The target is a protein from Micrococcales annotated as the N-terminal domain of the ATP synthase F1 delta/epsilon subunit, and the sequence shown may be one domain of a longer chain. In bacteria, the epsilon subunit belongs to the central stalk of the rotary enzyme that makes ATP.

Target sequence: MSTLEVTFVTSDRTVWTGQAAQVVVPAADGSMGILPRMQPTLAVLGEGAVRITGEDGTVSERTVHGGFVSVDSDIVTIGVDDAELVESAR

The site is formed mostly by β-strands. Its middle is largely nonpolar, with Val9, Leu42, Val44, Phe68 and Val80 among its residues, and threonines such as Thr7 and Thr77 lie between them. Acidic residues, Asp12, Asp29, Asp72 and Asp81, sit among the strands and loops around it. A binder therefore meets both greasy surface and negative charge.

The binder is a minibinder of 93 residues. In the starting design, helix 1 supplies most of the contacts: Phe37, Ile38 and Phe41 pack around the target's Phe68, while Leu34 reaches Leu42 and Val44. Strand 1 of the binder runs beside the target's Pro40 and Leu42, where Tyr21 makes backbone-to-backbone hydrogen bonds and Phe20 packs. Arg18, Arg24 and Arg36 form salt bridges with the target's Asp72, Asp29 and Asp81.

Starting design: SPSRRRLPVDFEGPPRVRRFYTPRRPTRRQLRLLRRFIGNFIRVAYREYLAENGDDVDDDDIDVDVDIEEDDDDGTVTMTFRVDGHTLELILQ

Modelled complex:
């Protein structure tokens, strides 16, 4: 059973770490899905939602306005600016 | 704990080279963005590494130097990040 280990970082701090079954990111050419056993990949993020699906099927979303994603050996790193990760109390 | 979870950057080993596929060759603007975003990630990771070892360091004391080298023939981009004597080399291909 393979999972991704995700680290979500702003310019200021690591805001989240955890395991996921998949991650979808807003790459420059559109949504890009990240799954276990993916080849080492690095991409620039545009504006859009980062969607993280847990092993239990729980989905979380965060809107970002640029950043990067890398995946290597099932370790996913997402780096964005601070302003992109402030969750509103809606 | 016999194994501590670490950020994907290793500050205790020899200099590391990491190779990544990029779905599209980064433009010059995108390389500037990658420099900034990855540099920020490394700075945060290094500060957290120092804090785990009992060092309380201001962000102003952590300087990440970045060198970008582009190969016009094959389109390979090498980004070299240096922080406090540590080196990480990313090869984008």
């Amino acid at each position: 059973m393979s999972t991704l280990e995700v680290t979500f970082v702003t310019s200021d701090r690591t805001v989240w770490t955890g395991q996921a079954a998949q991650v979808v990111v807003p790459a420059a050419d559109g949504s890009m899905g990240i799954l276990p056993r993916m080849q080492p990949t690095l991409a620039v993020l545009g504006e859009g939602a980062v969607r993280i699906t847990g092993e239990d099927g729980t989905v979380s979303e965060r809107t970002v306005h640029g950043g990067f994603v890398s995946v290597d050996s099932d370790i996913v790193t997402i780096g964005v600016d601070d302003a992109e990760l402030v969750e509103s109390a809606r | 704990s016999p194994s501590r979870r670490r950020l994907p950057v290793d500050f205790e080993g020899p200099p590391r080279v990491r190779r990544f596929y990029t779905p599209r060759r980064p433009t010059r603007r995108q390389l500037r963005l990658l420099r900034r975003f990855i540099g920020n990630f490394i700075r945060v990771a290094y500060r957290e590494y120092l804090a785990e070892n009992g060092d309380d360091v201001d962000d102003d004391d952590i300087d990440v130097d970045v060198d970008i080298e582009e190969d016009d023939d094959d389109g390979t981009v090498t980004m070299t990040f240096r922080v406090d004597g540590h080196t990480l080399e990313l090869i984008l291909q």

No binding experiment stands behind what follows: the structures and the outcomes are all computed, none measured.

The first trial joined two substitutions, Arg36Phe/Leu92Gln, and was predicted to impair binding, so the starting design remained the current lead. Arg36, on helix 1, had formed a salt bridge with the target's Asp81; Phe36 made no steady contact. Leu92, on strand 4, had packed against the target's Leu42, and Gln92 also lost its hold. An uncharged ring cannot replace a salt bridge, and a polar amide is a poor match for leucine, which probably contributed, though the two effects cannot be separated here.

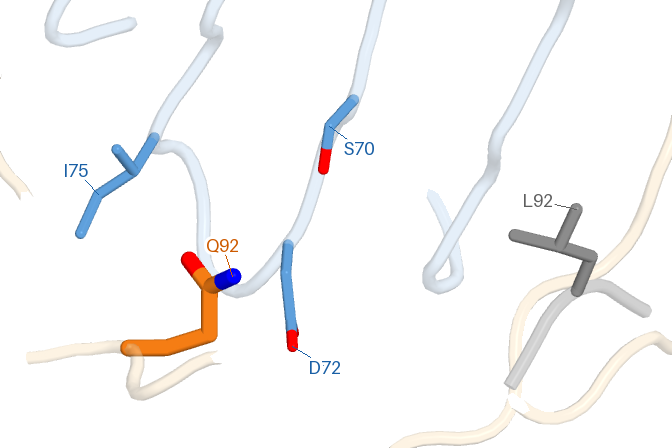
Leu92Gln, with the old binder side chain in gray, the new one in orange, and the target's Ser70, Asp72 and Ile75 in blue. Dashes in these pictures mark polar contacts in a single prediction; a bond that most other predictions lack is treated as absent in the text.

Next came Phe20Glu/Glu48Ile, made on the same starting design. The model expected this pair to hurt badly, and the lead did not change. Phe20 had packed on the target's Pro40, Thr41, Leu42 and Ser70 from strand 1, while Glu48, on helix 1, had hydrogen-bonded to Thr14. The variant could not be placed reliably on the target, so it offers no contacts to compare. A likely factor is the negative charge put where an aromatic ring had met a mostly nonpolar patch, but the loss of Glu48 may share the blame.

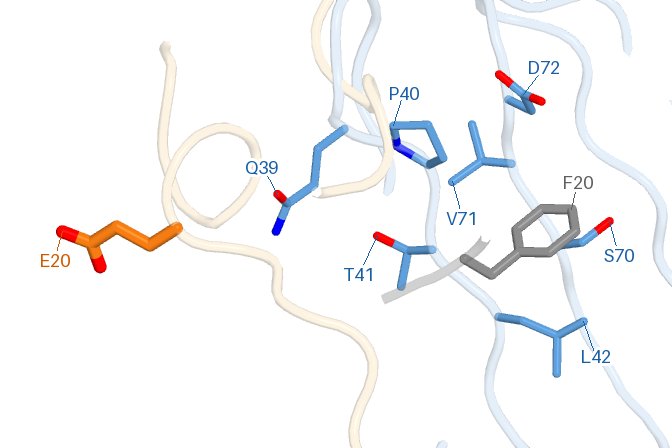
Phe20Glu in the earlier design's pose, near the target's Gln39, Pro40, Thr41, Leu42, Ser70, Val71 and Asp72.

A single substitution on helix 1, Leu33Ile, followed. The modelled interaction was about as strong as before, and the current lead was kept. Leu33 had no steady contact with the target, whereas Ile33 packed on Val44. The two side chains are alike in size and greasiness, which may be why so little changed.

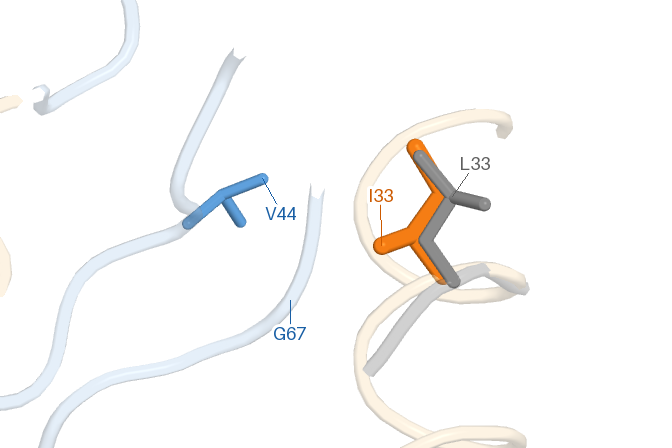
Leu33Ile on helix 1, with the target's Val44 and Gly67.

The fourth trial paired Arg5Gln, in a loop near the start of the binder, with Phe20Leu on strand 1. By the model, the variant was less likely to bind and was not carried forward. Arg5 had packed on the target's Thr17; Gln5 only brushed Ile75. Leu20 kept Pro40 and Leu42 but gave up Thr41 and Ser70, although the neighboring Tyr21 now touched Thr41. Val44 of the binder also lost Arg13. Leucine is smaller than phenylalanine and may cover less surface, yet the change at Arg5 could equally be responsible.

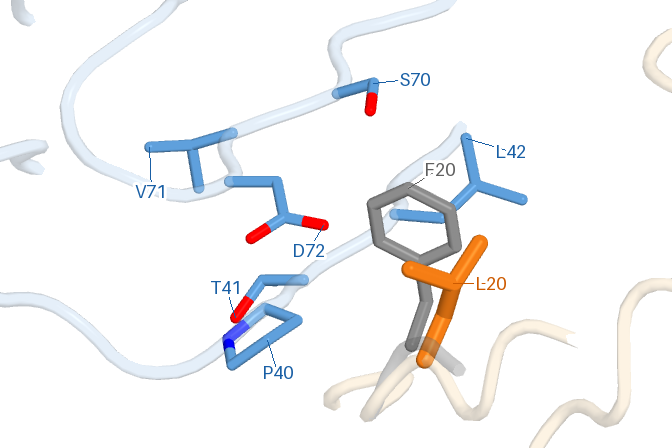
Phe20Leu beside the target's Pro40, Thr41, Leu42, Ser70, Val71 and Asp72.

In Tyr21Arg, a strand 1 residue was replaced alone. Affinity was expected to fall, and the starting design stayed in the lead. The backbone hydrogen bonds to the target's Pro40 and Leu42 survived, as did packing on Gln39, to which Arg21 added a hydrogen bond. Farther off, Arg47 lost its hydrogen bond to the backbone of Asp12, and Val44 of the binder lost Arg13. The local contacts give no reason for the decline; those distant losses may be part of it.

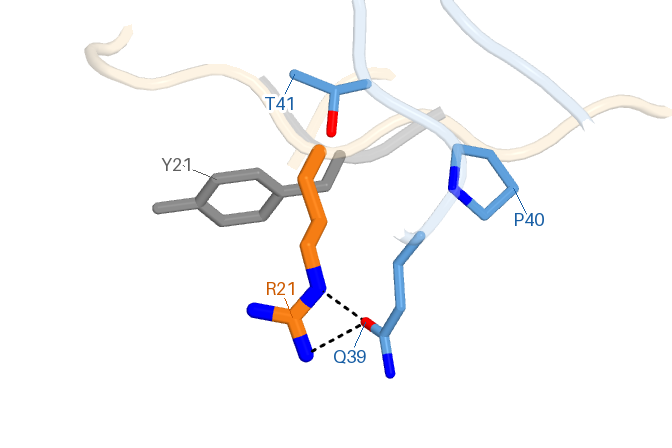
Tyr21Arg on strand 1, with the target's Gln39, Pro40 and Thr41.

Ala45Met, on helix 1, was then tried on the starting design. It was predicted to improve binding and became the current lead. Ala45 had made no steady contact. Met45 lightly touched the target's Thr7, Val9 and Thr14, and the binder's Pro8 now packed on Thr7, while Asn40 lost Ser11. A longer nonpolar side chain plausibly fills space that alanine left open, although its own contacts were slight.

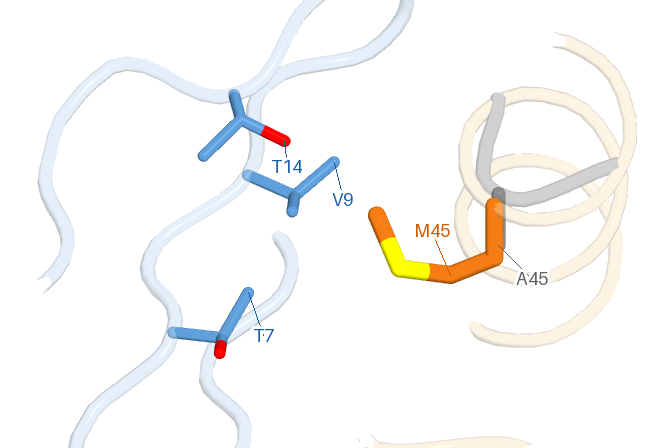
Ala45Met reaching toward the target's Thr7, Val9 and Thr14.

With Met45 in place, Phe37Met was tested on helix 1. The modelled interaction became weaker, and the lead stood. Phe37 had packed on the target's Gly66, Gly67, Phe68, Val80 and Asp81. Met37 kept Gly67, Phe68 and Val80 and gained Gly79, but lost Gly66 and Asp81. Elsewhere, Pro8 came away from Thr7, Val44 of the binder from Val9, and Arg43 from the backbone of Ser11. Methionine is still nonpolar, so greasiness alone does not account for the result; the scattered losses may matter more.

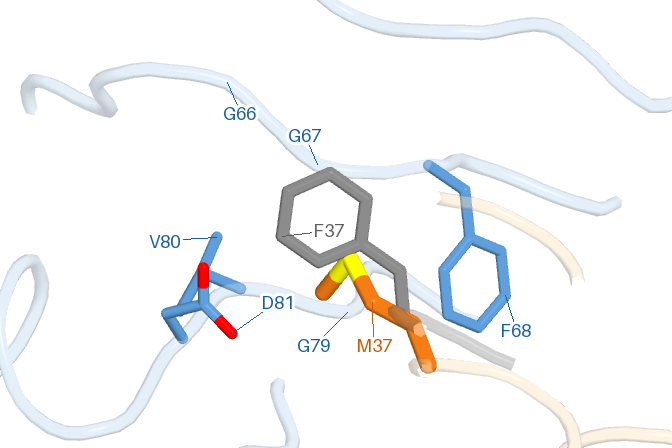
Phe37Met among the target's Gly66, Gly67, Phe68, Gly79, Val80 and Asp81.

Pro8Gln/Ile38Ser combined a loop residue with one on helix 1. This pair was predicted to impair binding severely, leaving the Met45 design in front. Pro8 had packed on the target's Thr7; Gln8 packed instead on Ile75 and hydrogen-bonded to Thr77. Ile38 had packed on Phe68, which Ser38 scarcely reached. Swapping a greasy side chain for a small polar one beside an aromatic ring is a plausible cause, but the trial does not isolate it from the change at Pro8.

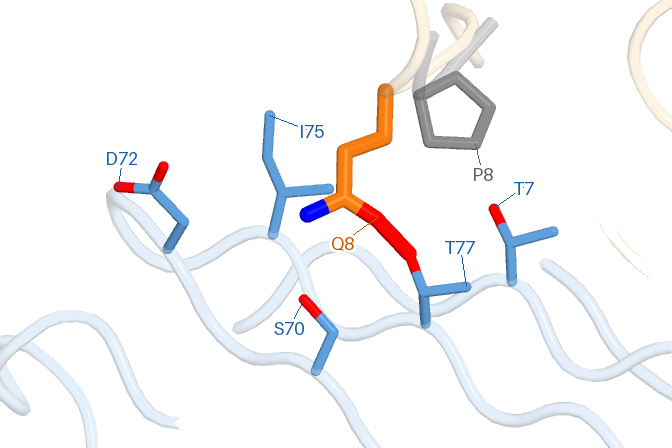
Pro8Gln, with the target's Thr7, Ser70, Asp72, Ile75 and Thr77.

Another pair, Phe20Ser/Phe41Tyr, changed strand 1 and helix 1 together. The model made this variant far less likely to bind, and it was dropped. In the lead, Phe20 packed on the target's Pro40, Thr41, Leu42, Ser70 and Asp72, and Phe41 packed on Val9, Phe68 and Thr77. The variant had no dependable placement, so its contacts cannot be read. Serine is small and polar where a large ring had been, and tyrosine adds a polar hydroxyl; either could have contributed.

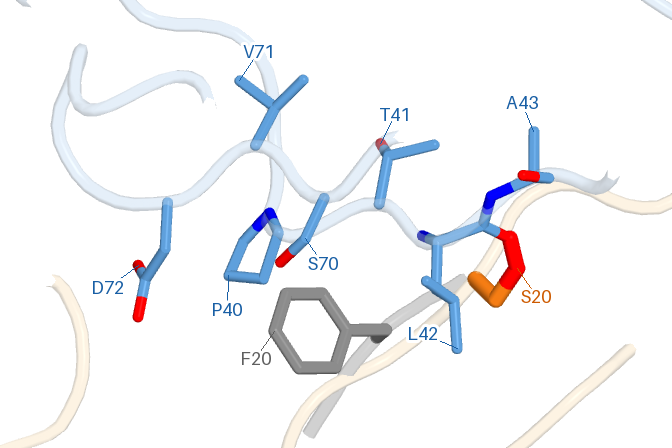
Phe20Ser near the target's Pro40, Thr41, Leu42, Ala43, Ser70, Val71 and Asp72.

Phe41Asn then changed the helix 1 position by itself. Binding was again expected to suffer greatly, and the current lead held. Phe41 had packed on the target's Val9, Phe68 and Thr77; Asn41 grazed the first two and missed the third. Pro8 also lost Thr7, and Phe20 lost Asp72. A short, polar amide is probably a poor partner for this nonpolar surface, and here no second substitution clouds the reading.

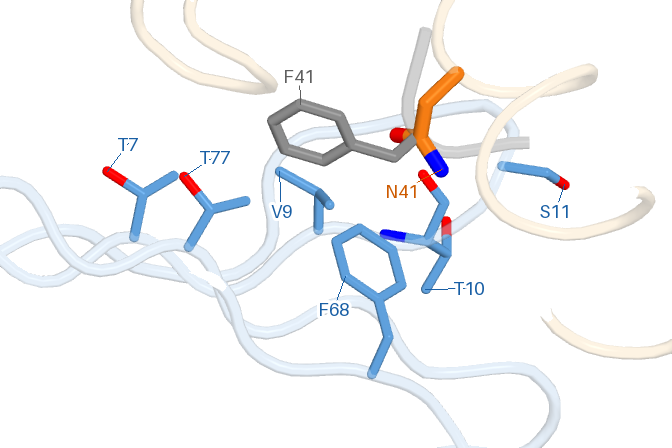
Phe41Asn facing the target's Thr7, Val9, Thr10, Ser11, Phe68 and Thr77.

Gln30Trp put a large aromatic residue on helix 1. It was predicted to reduce affinity, so glutamine stayed. Both side chains packed on the target's Val44. Around them, Phe20 lost Asp72, Phe37 lost Val80 and Leu92 lost Leu42, while Leu34 gained Phe68, Val44 of the binder gained Ser11 and Glu48 gained a hydrogen bond to the backbone of Thr14. The bulk of tryptophan may have shifted its neighbors without earning a new contact of its own.

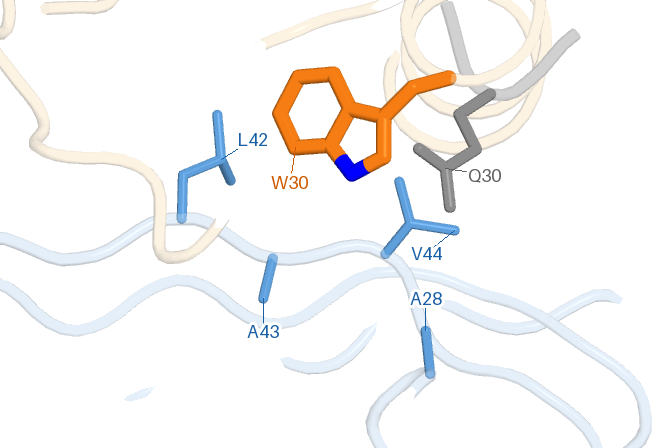
Gln30Trp against the target's Ala28, Leu42, Ala43 and Val44.

Tyr21Arg returned, this time on the design carrying Met45. Here it was expected to enhance affinity, and it was carried forward as the new lead. Arg21 still packed on the target's Gln39 and kept the backbone hydrogen bonds to Pro40 and Leu42; the binder's Pro8 also gained Thr77. The same substitution had looked harmful without Met45, so its value appears to depend on the surrounding design. The contacts do not show why.

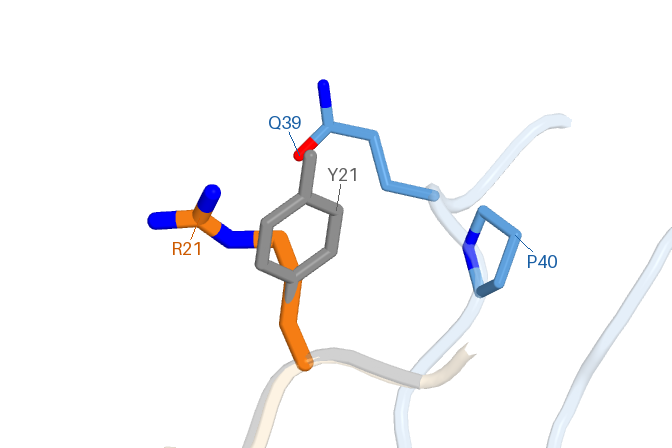
Tyr21Arg in the design with Met45, with the target's Gln39 and Pro40.

Phe37Thr/Asp59Leu was built on that lead. Together the two substitutions were predicted to strengthen binding, and the pair became the current lead. Thr37, on helix 1, kept only the target's Gly67 and Val80 from the wider set Phe37 had touched. Leu59, in a loop, packed on Asp12, which Asp59 had merely approached. Leu33 gained Gly66 and Gly67, and Asn40 gained Ser11, though Arg43 lost its hydrogen bond to the backbone of Ser11. Removing one of two nearby negative charges may have helped, but the gain belongs to the pair and cannot be divided.

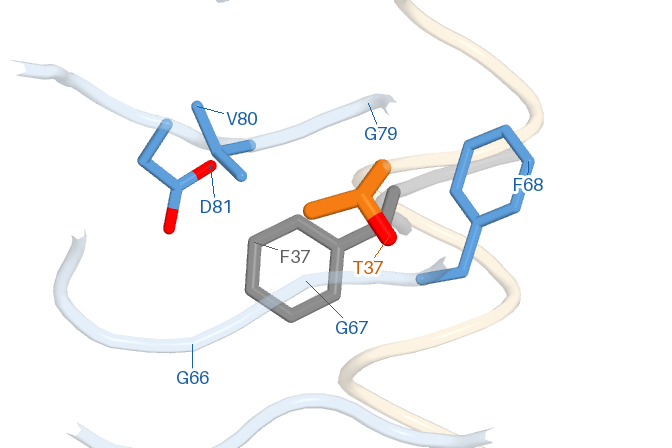
Phe37Thr, with the target's Gly66, Gly67, Phe68, Gly79, Val80 and Asp81.

Asn40Gln/Arg47Ala altered two helix 1 positions. The model saw essentially no change, and the lead was not replaced. Gln40 still packed on the target's Ser11 and added a hydrogen bond to Asp81. Ala47 lost the hydrogen bond that Arg47 had made to the backbone of Asp12. The gain and the loss may have offset each other, or neither may count for much.

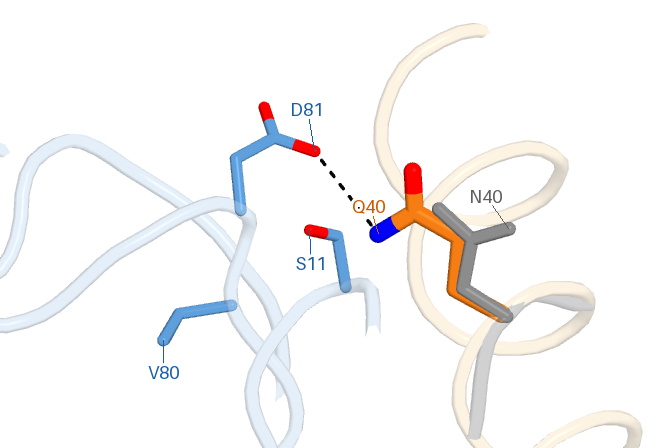
Asn40Gln near the target's Ser11, Val80 and Asp81.

Phe20Leu was now tried without a partner. Predicted binding was much the same, and phenylalanine was retained. Leu20 held the target's Pro40, Thr41 and Leu42 and lost only Ser70; nearby, Thr22 gained Leu42 and Thr37 gained Phe68. Leucine is also nonpolar, which may be enough at this position in the present design.

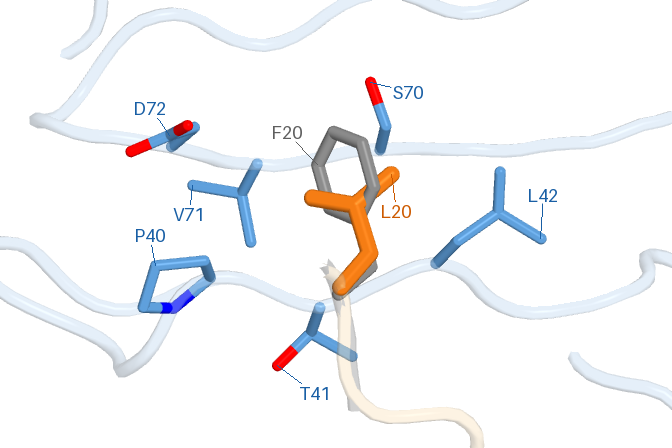
Phe20Leu in the later design, with the target's Pro40, Thr41, Leu42, Ser70, Val71 and Asp72.

Leu92Asn tested strand 4 alone. The change was expected to hurt, and the lead was unaltered. Leu92 had packed on the target's Leu42; Asn92 found no steady partner, and Leu34 let go of Leu42 as well, while Phe41 gained Ile78. A polar side chain is a likely mismatch for leucine, in keeping with the weaker result when glutamine stood here alongside Arg36Phe.

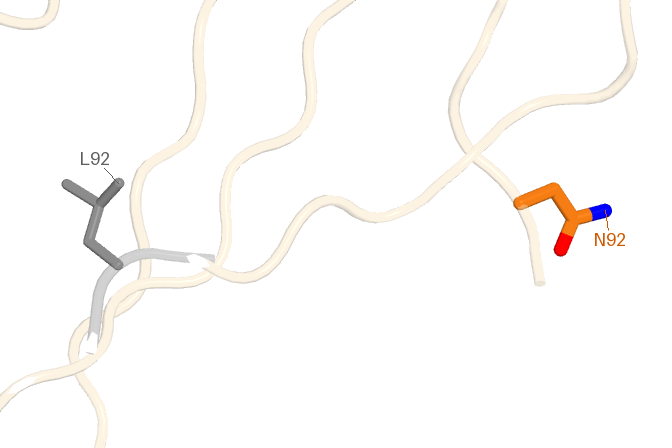
Leu92Asn, old binder laid onto the new pose, with no target residue close enough to be drawn.

Leu33Gln left the modelled interaction about as strong as before, so the lead did not move. Leu33 had packed on the target's Gly66 and Gly67. Gln33 kept both and added hydrogen bonds to the backbone of Leu45 and Gly67, while Phe41 gained Ile78. New polar contacts may have made up for the lost greasiness, with no net advantage.

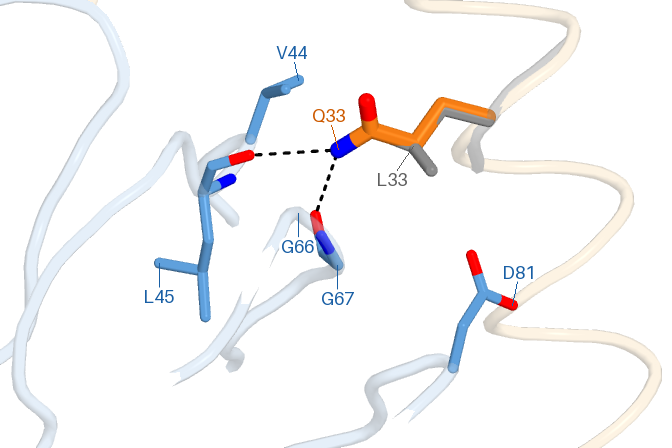
Leu33Gln beside the target's Val44, Leu45, Gly66, Gly67 and Asp81.

Arg24Glu reversed a charge in the loop after strand 1. Even so, predicted binding barely shifted, and the lead kept its arginine. Arg24 had formed a salt bridge with the target's Asp29; Glu24 placed a like charge close to it. That should be unfavorable on charge alone, so this salt bridge probably carries little weight in the model.

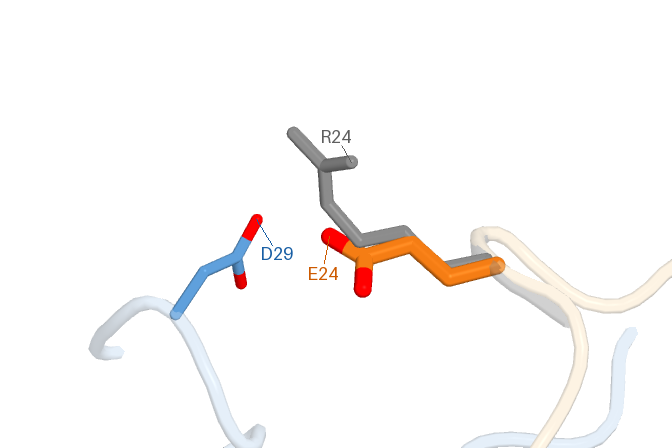
Arg24Glu facing the target's Asp29.

The overall best was therefore the design carrying Tyr21Arg, Phe37Thr, Ala45Met and Asp59Leu, which the model ranked far ahead of the starting design.

Final design: SPSRRRLPVDFEGPPRVRRFRTPRRPTRRQLRLLRRTIGNFIRVMYREYLAENGDDVDLDDIDVDVDIEEDDDDGTVTMTFRVDGHTLELILQ

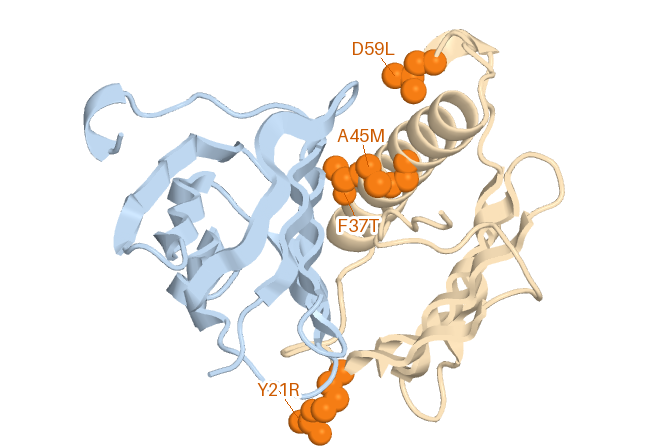
The whole final complex, target in pale blue and binder in pale orange, with the side chains that differ from the start shown as orange spheres.

What the predictions favor is a binder that covers the target's nonpolar strands with helix 1 and pairs strand 1 with Pro40 and Leu42. Position 41 gives the clearest lesson: it wants a nonpolar aromatic side chain against Val9, Phe68 and Thr77, and asparagine alone was very costly there. Position 92 wants a greasy side chain for Leu42, since a polar replacement was unfavorable by itself. Position 20 accepts phenylalanine or, in the later design, leucine; glutamate and serine appeared only in pairs that fared very badly, so avoiding them is sensible but not proven. The same caution covers serine at position 38, beside Phe68.

Position 45 favors methionine over alanine. Position 30 is better with glutamine than with tryptophan, a warning against adding bulk for its own sake. Arginine at 21 helped only once methionine was at 45, so a substitution rejected in one design may deserve another look in a later one. At 37, threonine did well together with leucine at 59, while methionine did poorly in an earlier design; the separate worth of Thr37 and Leu59 remains open. Position 33 tolerated leucine, isoleucine and glutamine alike.

Charge calls for judgment. The target's acids make arginine a natural partner, and Arg18 and Arg36 keep their salt bridges with Asp72 and Asp81 in the final design. But Arg18 was never varied, Arg36 was changed only alongside Leu92, and reversing Arg24 made little difference. The predictions thus favor securing the nonpolar contacts first, keeping polar side chains away from positions 41 and 92, and not assuming that every salt bridge matters equally.